The target is the CRISPR-associated endoribonuclease Cas2 from Aeropyrum: MALRVVVVYDISDDGVRLRVARTLESWGLYRIQRSAFVGRMQRARMRDLARLLEGMIDPGTDTVHIIPLPSHEWERTLVLGTPWGERRVASAALLQG

The starting antibody Fv, numbered sequentially along each chain, is: VH: EVQLVESGGGLVQPGGSLRLSCSASGFPFSKYHMHWVRQVPGKGLVWISFTNADGDDKAYADSVRGRFIISRDNAKNTLYLEMNNLRGEDTAVYYCARFKRGFDDWGQGTLVTVSS VL: DIQLTQSPDSLAVSLGERATINCKSSQSLYESGADINYLNWYQQRPGQPPRLLIHWADTRASGVPDRFSGSGFGTDFTLTITSLQAEDVAIYYCQQSYGLPYTFGQGTKLEIK

Predicted complex (target, then binder):
Amino acid sequence: MALRVVVVYDISDDGVRLRVARTLESWGLYRIQRSAFVGRMQRARMRDLARLLEGMIDPGTDTVHIIPLPSHEWERTLVLGTPWGERRVASAALLQG
Amino acid sequence: EVQLVESGGGLVQPGGSLRLSCSASGFPFSKYHMHWVRQVPGKGLVWISFTNADGDDKAYADSVRGRFIISRDNAKNTLYLEMNNLRGEDTAVYYCARFKRGFDDWGQGTLVTVSS
Amino acid sequence: DIQLTQSPDSLAVSLGERATINCKSSQSLYESGADINYLNWYQQRPGQPPRLLIHWADTRASGVPDRFSGSGFGTDFTLTITSLQAEDVAIYYCQQSYGLPYTFGQGTKLEIK
Repeated sequence: MALRVVVVYDISDDGVRLRVARTLESWGLYRIQRSAFVGRMQRARMRDLARLLEGMIDPGTDTVHIIPLPSHEWERTLVLGTPWGERRVASAALLQG
Repeated sequence: EVQLVESGGGLVQPGGSLRLSCSASGFPFSKYHMHWVRQVPGKGLVWISFTNADGDDKAYADSVRGRFIISRDNAKNTLYLEMNNLRGEDTAVYYCARFKRGFDDWGQGTLVTVSS
Repeated sequence: DIQLTQSPDSLAVSLGERATINCKSSQSLYESGADINYLNWYQQRPGQPPRLLIHWADTRASGVPDRFSGSGFGTDFTLTITSLQAEDVAIYYCQQSYGLPYTFGQGTKLEIK
């Protein structure tokens, strides 16, 4: 069964942080905040992602949370302020690239 | 200083069981994925098993699946490998290893000999 | 499973000279999002556990001398040791961390000629 997976991270090294973000995008997740991504994913794929990210980060200084949610719980998310993807028209073009 | 110390190896008959321990110090053990890798004397390295930091995601090489159980106790900074129904081909030096972009720290190994 | 094949199985090189060890993977180890090749190199001296030399194909681990370098992309990788020293006598292994099960090459024995 596919889940909605939220990934949030705090990564010290700028190069590693960029690589993590690009990996999440390549796995079909989209950015919702500076260090937060969400997307649909099977539980087995979520475990594969976790193992891959382990190969990139320094566990002594970095933290990544991979949060599985039922889709109906994600749909009930409360968003305060301007959502990341609605801040400007150029944001929609970036999400496609 | 990172240290990993394996123990619990020894001589066992085919079909027997052993439990290996790996005592960790010098790093925040509970944050790291941990692995077991073995090496038949005079032969190459073979990956055996993995557990994530929380201990709830585990994986095994096909050759040991169903016979070996990896576990960890983060309060004691200790990694375990329970080995059941041992066979002659399980004779090897067993290493515990920390994974950080590669296996960046290894214990000294503990020898397991499976012989009649 | 991803198979790794090293070449040569053994080599003898004179002190101060250059040694080259190759590793070929049965499938690509490159992850385009991260721009990382998940190929690692290890040194194992007699009677000792392995020591990580290179991760991500080309990045030296902490404390590894500059004479060790890695290169390659996708399925083809190389470990180069320049200015060979006596302490470099060891067996060298490549290893992939692209996916479980992680696998090792069969090893390359390096000796002094």

All structures and effects described here are predictions, and none comes from a binding measurement.

What does VH K31G/D57N do? VH Lys31 rests against target Pro59, and VH Asp57 forms a salt bridge with target Arg51. The mutant ranks lower than the starting design, which remains the parent sequence. No reliable binding pose emerges. Losing the lysine's packing or the aspartate's charge could be responsible.

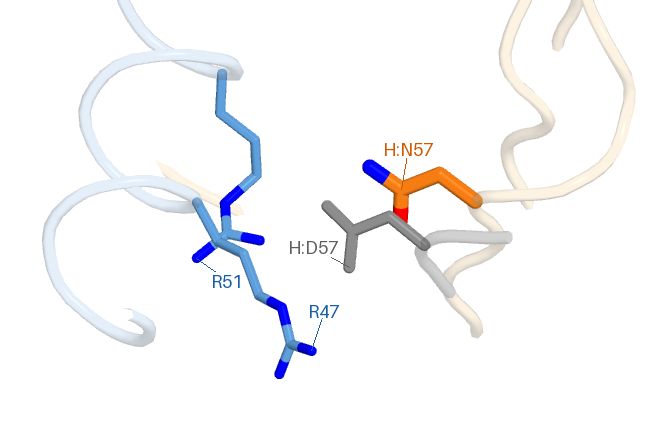
VH D57N near target Arg47 and Arg51, with the old side chain gray, the new one orange and target residues blue. These views use one predicted model apiece and draw its polar contacts as dashes; only those that persist from model to model count as bonds in the text.

How does VH K100Y with VL L100F fare? VH Lys100 touches target Asp58, and VL Leu100 touches target Arg51. The pair is predicted to be tolerated, with no gain, and is not kept. The tyrosine spreads across target Ile57, Asp58 and Pro59, while the phenylalanine stays on Arg51, so broader contact alone seems insufficient.

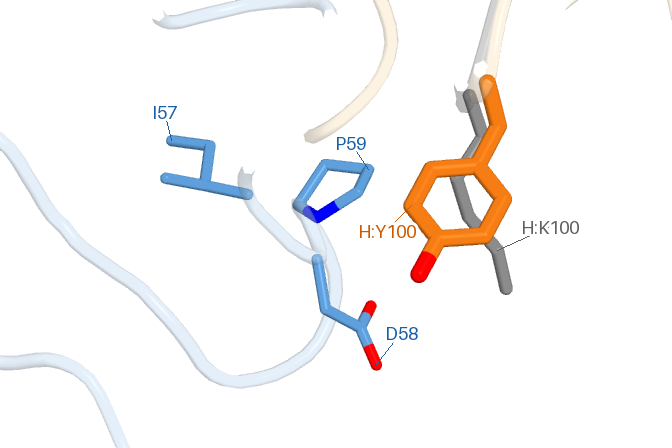
VH K100Y beside target Ile57, Asp58 and Pro59.

What follows from VL E31D/Y38L? VL Glu31 hydrogen-bonds to target Ser26 and touches Leu52, while VL Tyr38 lies against target Leu52 and Gly55. This mutant scores below the parent sequence. Its placement is uncertain, and the shorter side chains may fail to reach the helical surface around target Leu52.

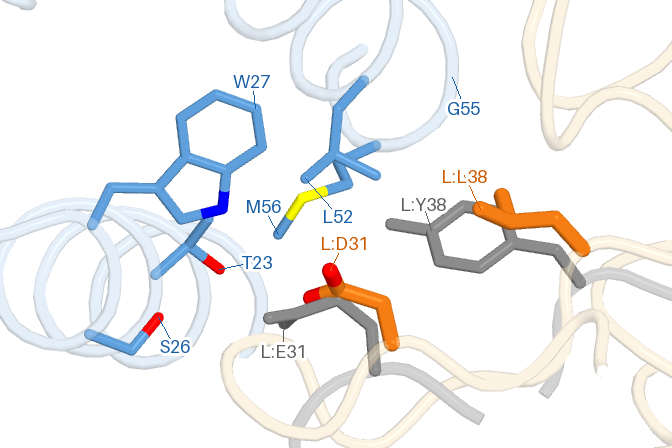
VL E31D/Y38L with target Ser26, Leu52, Gly55 and their neighbors.

Does VH G102S make a difference? This CDR-H3 glycine has no steady contact with the target. The mutant ranks higher and becomes the parent sequence. Serine makes no steady contact either, but VH Lys31 moves from target Pro59 to Gly60, bonding to its backbone, and VH Tyr32 gains a hydrogen bond to target Asp58. The effect is probably indirect, perhaps through a less flexible loop.

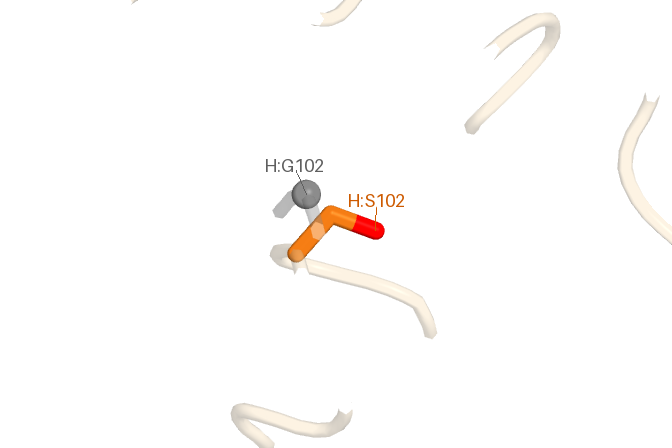
VH G102S, with no target residue close enough to draw.

What happens with VH K31R and VL I36L? VH Lys31 now contacts target Gly60, and VL Ile36 touches target Arg19 and Met56. The modelled interaction gets stronger, and both mutations carry forward. The new arginine hydrogen-bonds to target Thr63 and the backbones of Pro59 and Asp62, while the leucine keeps only the Arg19 contact. Elsewhere, VH Asp57 gains a salt bridge to target Arg47, and VL Asp35 a backbone hydrogen bond to target Arg19. Arginine's branched set of donors plausibly suits the target's loop, though neither mutation is tested alone.

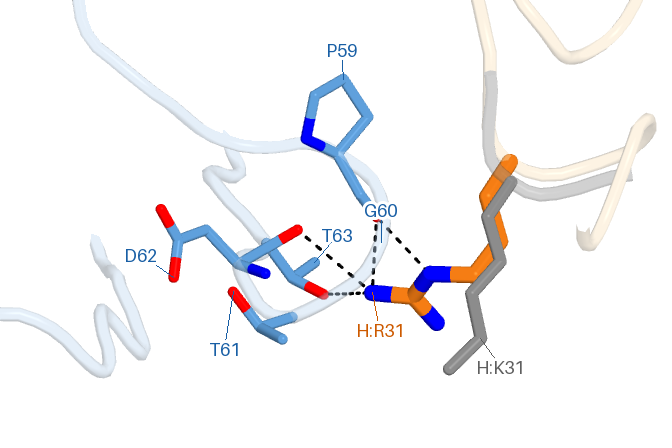
VH K31R beside the target stretch from Pro59 to Thr63.

How does VH R31A with VL G33D/A34T compare? VH Arg31 holds that loop, VL Gly33 just grazes the target helix running from Arg19 to Ser26, and VL Ala34 makes backbone hydrogen bonds to target Arg19 and Thr23. The mutant ranks far lower. The new alanine retains only packing on target Pro59, the aspartate bonds through backbone to target Thr23 and Ser26, and the threonine touches target Leu52 and Met56. The pose shifts, costing VH contacts with target Arg47, Arg51 and Glu54, which probably outweighs the gains.

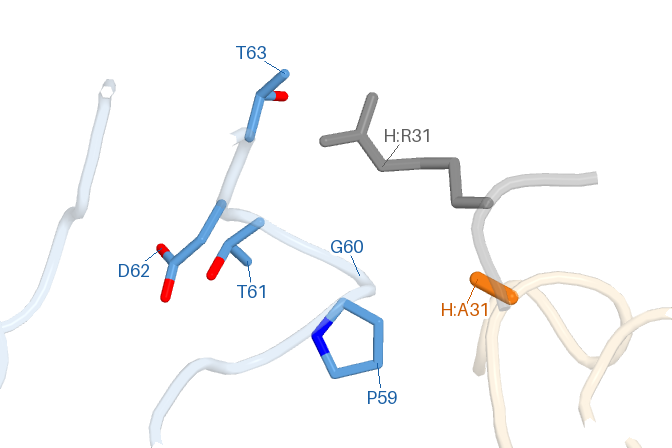
VH R31A beside the target stretch from Pro59 to Thr63.

What is the effect of VH R101N? VH Arg101 lies along target Gly55, Met56 and Ile57 and hydrogen-bonds to the Met56 backbone. The mutation is expected to reduce affinity greatly. No dependable pose remains, perhaps because asparagine lacks both the reach and the positive charge that suit the end of a helix.

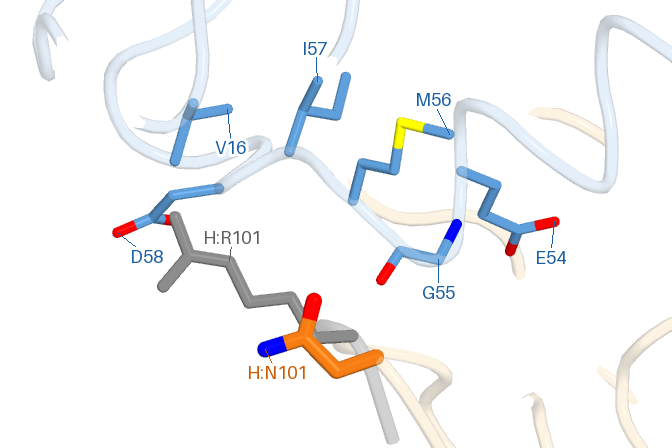
VH R101N with target Val16 and Glu54 through Asp58.

What does VL E31I change? In the current parent sequence, VL Glu31 hydrogen-bonds to target Thr23 and Trp27 and touches Leu52. The mutant ranks about the same and is set aside. Isoleucine keeps the Leu52 contact, although some packing elsewhere is lost. The glutamate's hydrogen bonds appear dispensable.

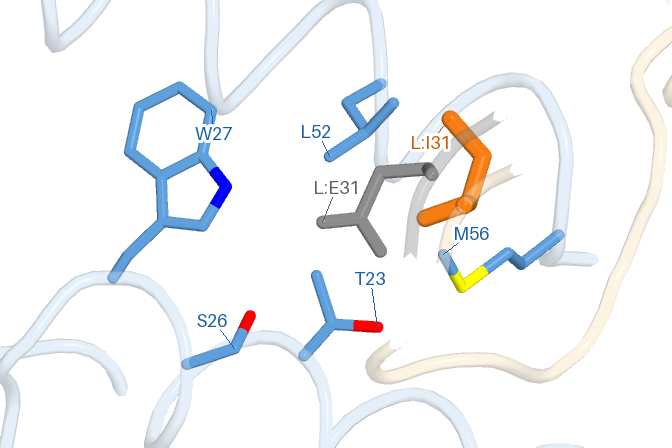
VL E31I near target Thr23, Trp27 and Leu52.

Where does VH F99H/R101A with VL G33N land? VH Phe99 touches target Glu54, VH Arg101 covers target Gly55 to Ile57, and VL Gly33 skims the helix around target Thr23. It scores far below the parent sequence. The complex cannot be placed with confidence. Losing the arginine could suffice, given VH R101N, but the other mutations may contribute.

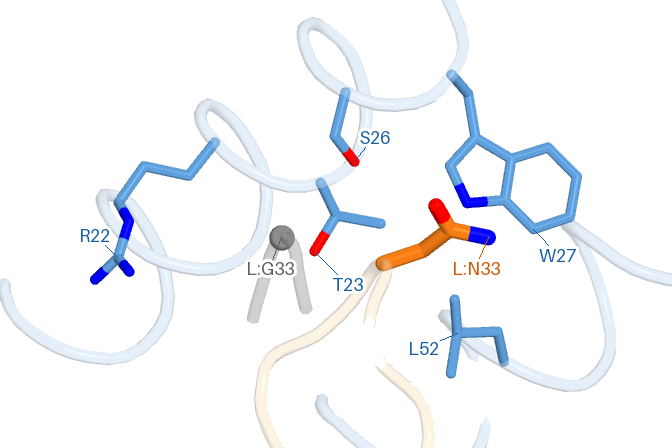
VL G33N near target Arg22, Thr23 and Ser26.

And VH R101H on its own? This replaces the arginine that bonds to the target Met56 backbone with a ring. It is predicted to be severely damaging. Again there is no settled pose. Histidine can donate a hydrogen bond, but it is shorter and mostly neutral, suggesting that length or charge matters.

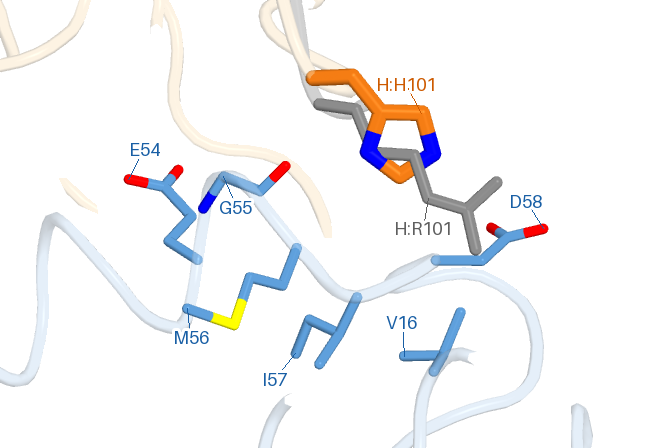
VH R101H with target Val16 and Glu54 through Asp58.

What comes of the charge reversal VH K58D? VH Lys58 only brushes target Arg47. The mutant scores about level with the parent sequence and is not adopted. The aspartate finds no steady partner, and neighboring VH Asp57 loses its salt bridge to target Arg51. Position 58 seems too peripheral to exploit the target's positive charge.

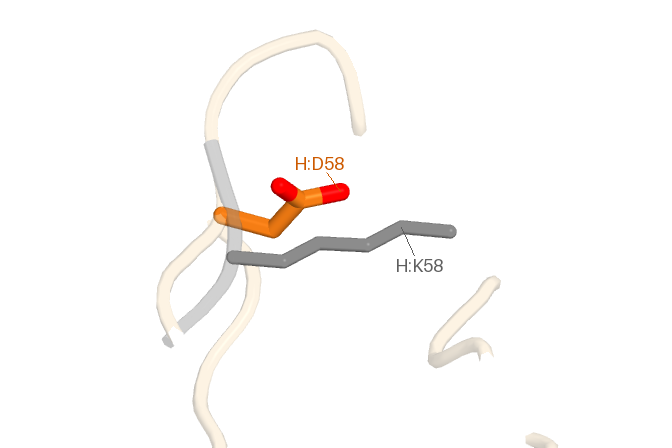
VH K58D, with no target residue close enough to draw.

How does VH H33A with VL E31I/L100V perform? VH His33 hydrogen-bonds to target Glu54, VL Glu31 bonds to target Thr23 and Trp27, and VL Leu100 leans on target Arg51. The combination is expected to enhance affinity and becomes the parent sequence. The alanine and valine scarcely reach the old partners, and the isoleucine sits on target Leu52. Meanwhile, VH Asp57 gains packing on target Arg47, and VH Arg101 on target Asp58. Smaller side chains may let their neighbors settle closer. VL E31I alone is neutral, so the gain seems to need at least one of the other mutations.

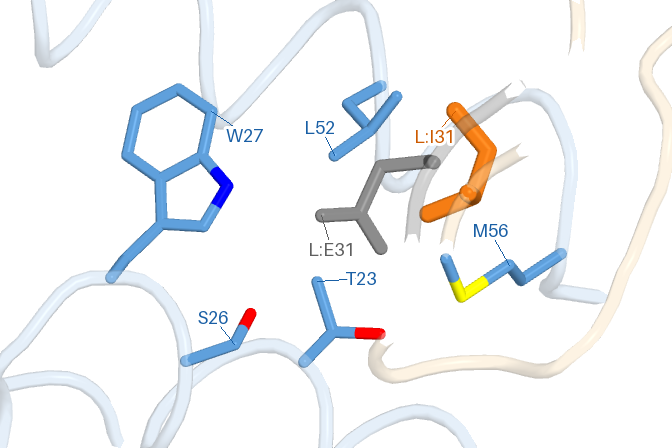
VL E31I with target Thr23, Ser26, Trp27, Leu52 and Met56.

What results from VH R31K/R101N? VH Arg31 bonds to target Pro59, Asp62 and Thr63, and VH Arg101 now spans target Gly55 to Asp58. The modelled interaction gets much weaker. No pose is trustworthy, as with VH R101N alone, so little can be learned about the lysine.

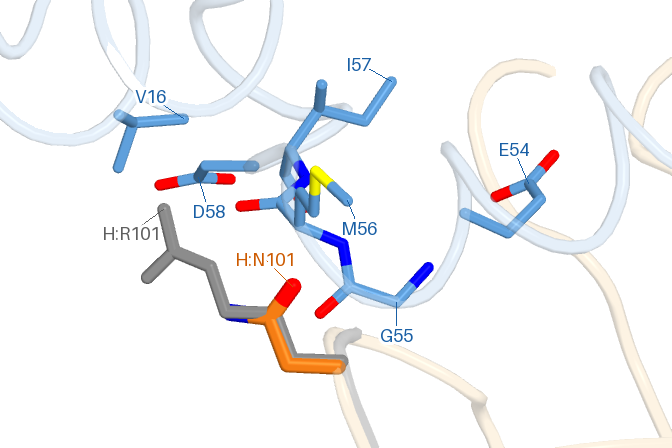
VH R101N, laid onto the earlier pose, with target Val16 and Glu54 through Asp58.

What does VL G33D do by itself? The glycine lightly touches target Arg19, Arg22, Thr23 and Ser26. This mutant ranks far lower. Aspartate packs against target Arg22 and Ser26 and hydrogen-bonds to the latter, but VL Ala34 loses its backbone bond to target Thr23, and VL Tyr38 its contact with target Met56. A side chain here probably distorts the fit of CDR-L1.

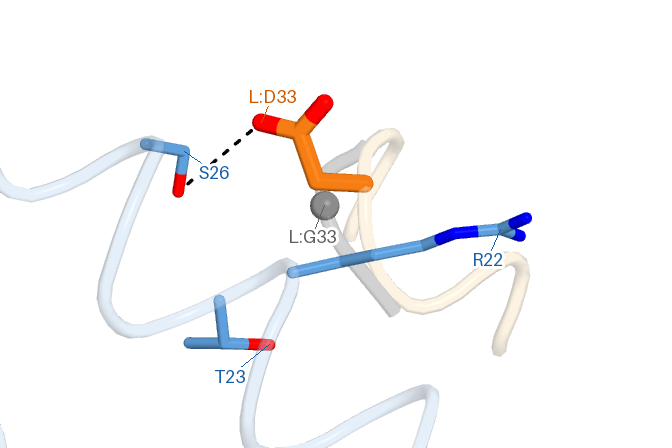
VL G33D beside target Arg22, Thr23 and Ser26.

What about VH D57R with VL W56H? VH Asp57 forms salt bridges with target Arg47 and Arg51, while VL Trp56 hydrogen-bonds to the target Gly55 backbone and rests on Met56. The pair is predicted to be highly damaging. No convincing pose is found. An arginine facing arginines should be repelled, and histidine offers less surface than tryptophan, so either could be the cause.

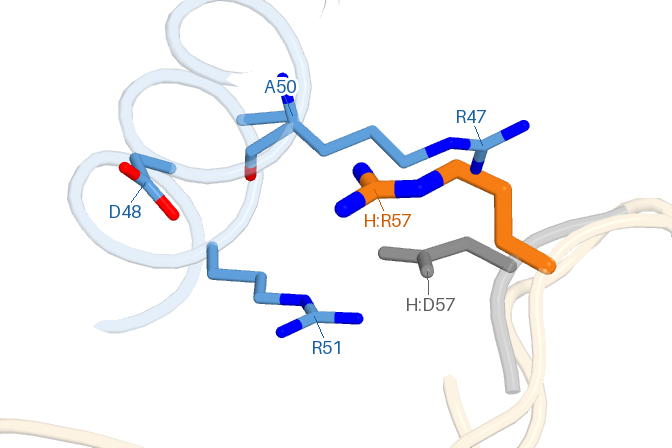
VH D57R, laid onto the earlier pose, near target Arg47 and Arg51.

How does the single mutation VL W56A fare? It replaces the tryptophan that meets target Gly55 and Met56. The mutant scores far below the parent sequence. Its pose is unresolved, probably because alanine supplies neither the ring's hydrogen bond nor its broad face against methionine.

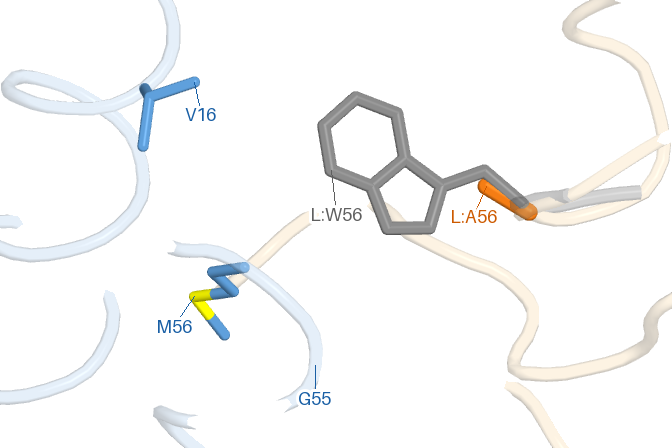
VL W56A, laid onto the earlier pose, with target Val16, Gly55 and Met56.

What does VH R31Y with VL G33A/Y38R bring? VH Arg31 bonds to the target's Pro59 to Thr63 loop, and VL Gly33 grazes the helix near target Thr23. VL Tyr38 bonds to the target Leu52 backbone and covers Leu52, Gly55 and Met56. These mutations are expected to reduce affinity sharply. Without a reliable pose, lost loop bonds, crowding at VL position 33 and a charge on a nonpolar patch all remain possible reasons.

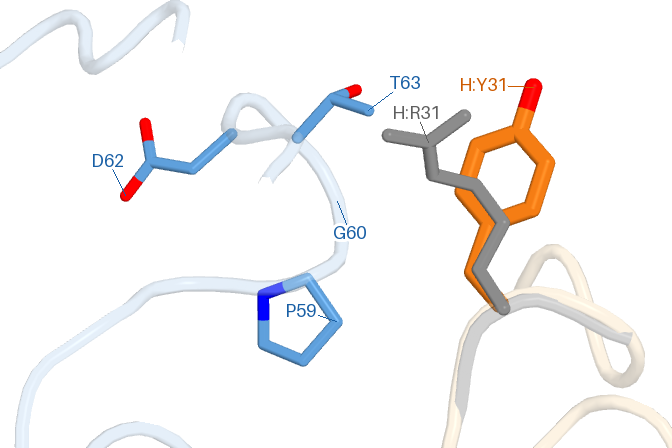
VH R31Y, laid onto the earlier pose, with target Pro59, Gly60, Asp62 and Thr63.

The best design carries VH K31R/H33A/G102S and VL E31I/I36L/L100V, ranks far higher than the start, and has a confidently predicted interface: VH: EVQLVESGGGLVQPGGSLRLSCSASGFPFSRYAMHWVRQVPGKGLVWISFTNADGDDKAYADSVRGRFIISRDNAKNTLYLEMNNLRGEDTAVYYCARFKRSFDDWGQGTLVTVSS VL: DIQLTQSPDSLAVSLGERATINCKSSQSLYISGADLNYLNWYQQRPGQPPRLLIHWADTRASGVPDRFSGSGFGTDFTLTITSLQAEDVAIYYCQQSYGVPYTFGQGTKLEIK

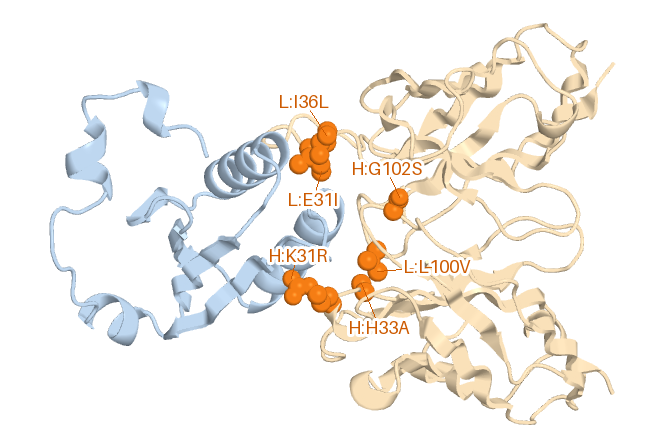
The final complex, with the target pale blue, the binder pale orange and side chains that differ from the start as orange spheres.

The predictions favor a binder that surrounds target Gly55 and Met56 with large side chains able both to pack and to hydrogen-bond to backbone: VH Arg101, VL Trp56 and VL Tyr38. Single mutations support the first two, while the tyrosine is changed only in combinations. Around this core, they favor VH Arg31 at the target's Pro59 to Thr63 loop and an acidic VH Asp57 facing target Arg47 and Arg51, again on evidence from combinations. VL Gly33 appears to let the neighboring backbone meet target Arg19 and Thr23, and VH Ser102 helps without steady contact.

Smaller residues at VH 33 and VL 100, and aliphatic ones at VL 31 and 36, are favored as parts of groups. The changes to avoid are shortening VH Arg101, removing the ring of VL Trp56 and putting aspartate, or perhaps any side chain, at VL 33. Added contacts do not reliably improve predicted affinity, especially when they displace existing ones.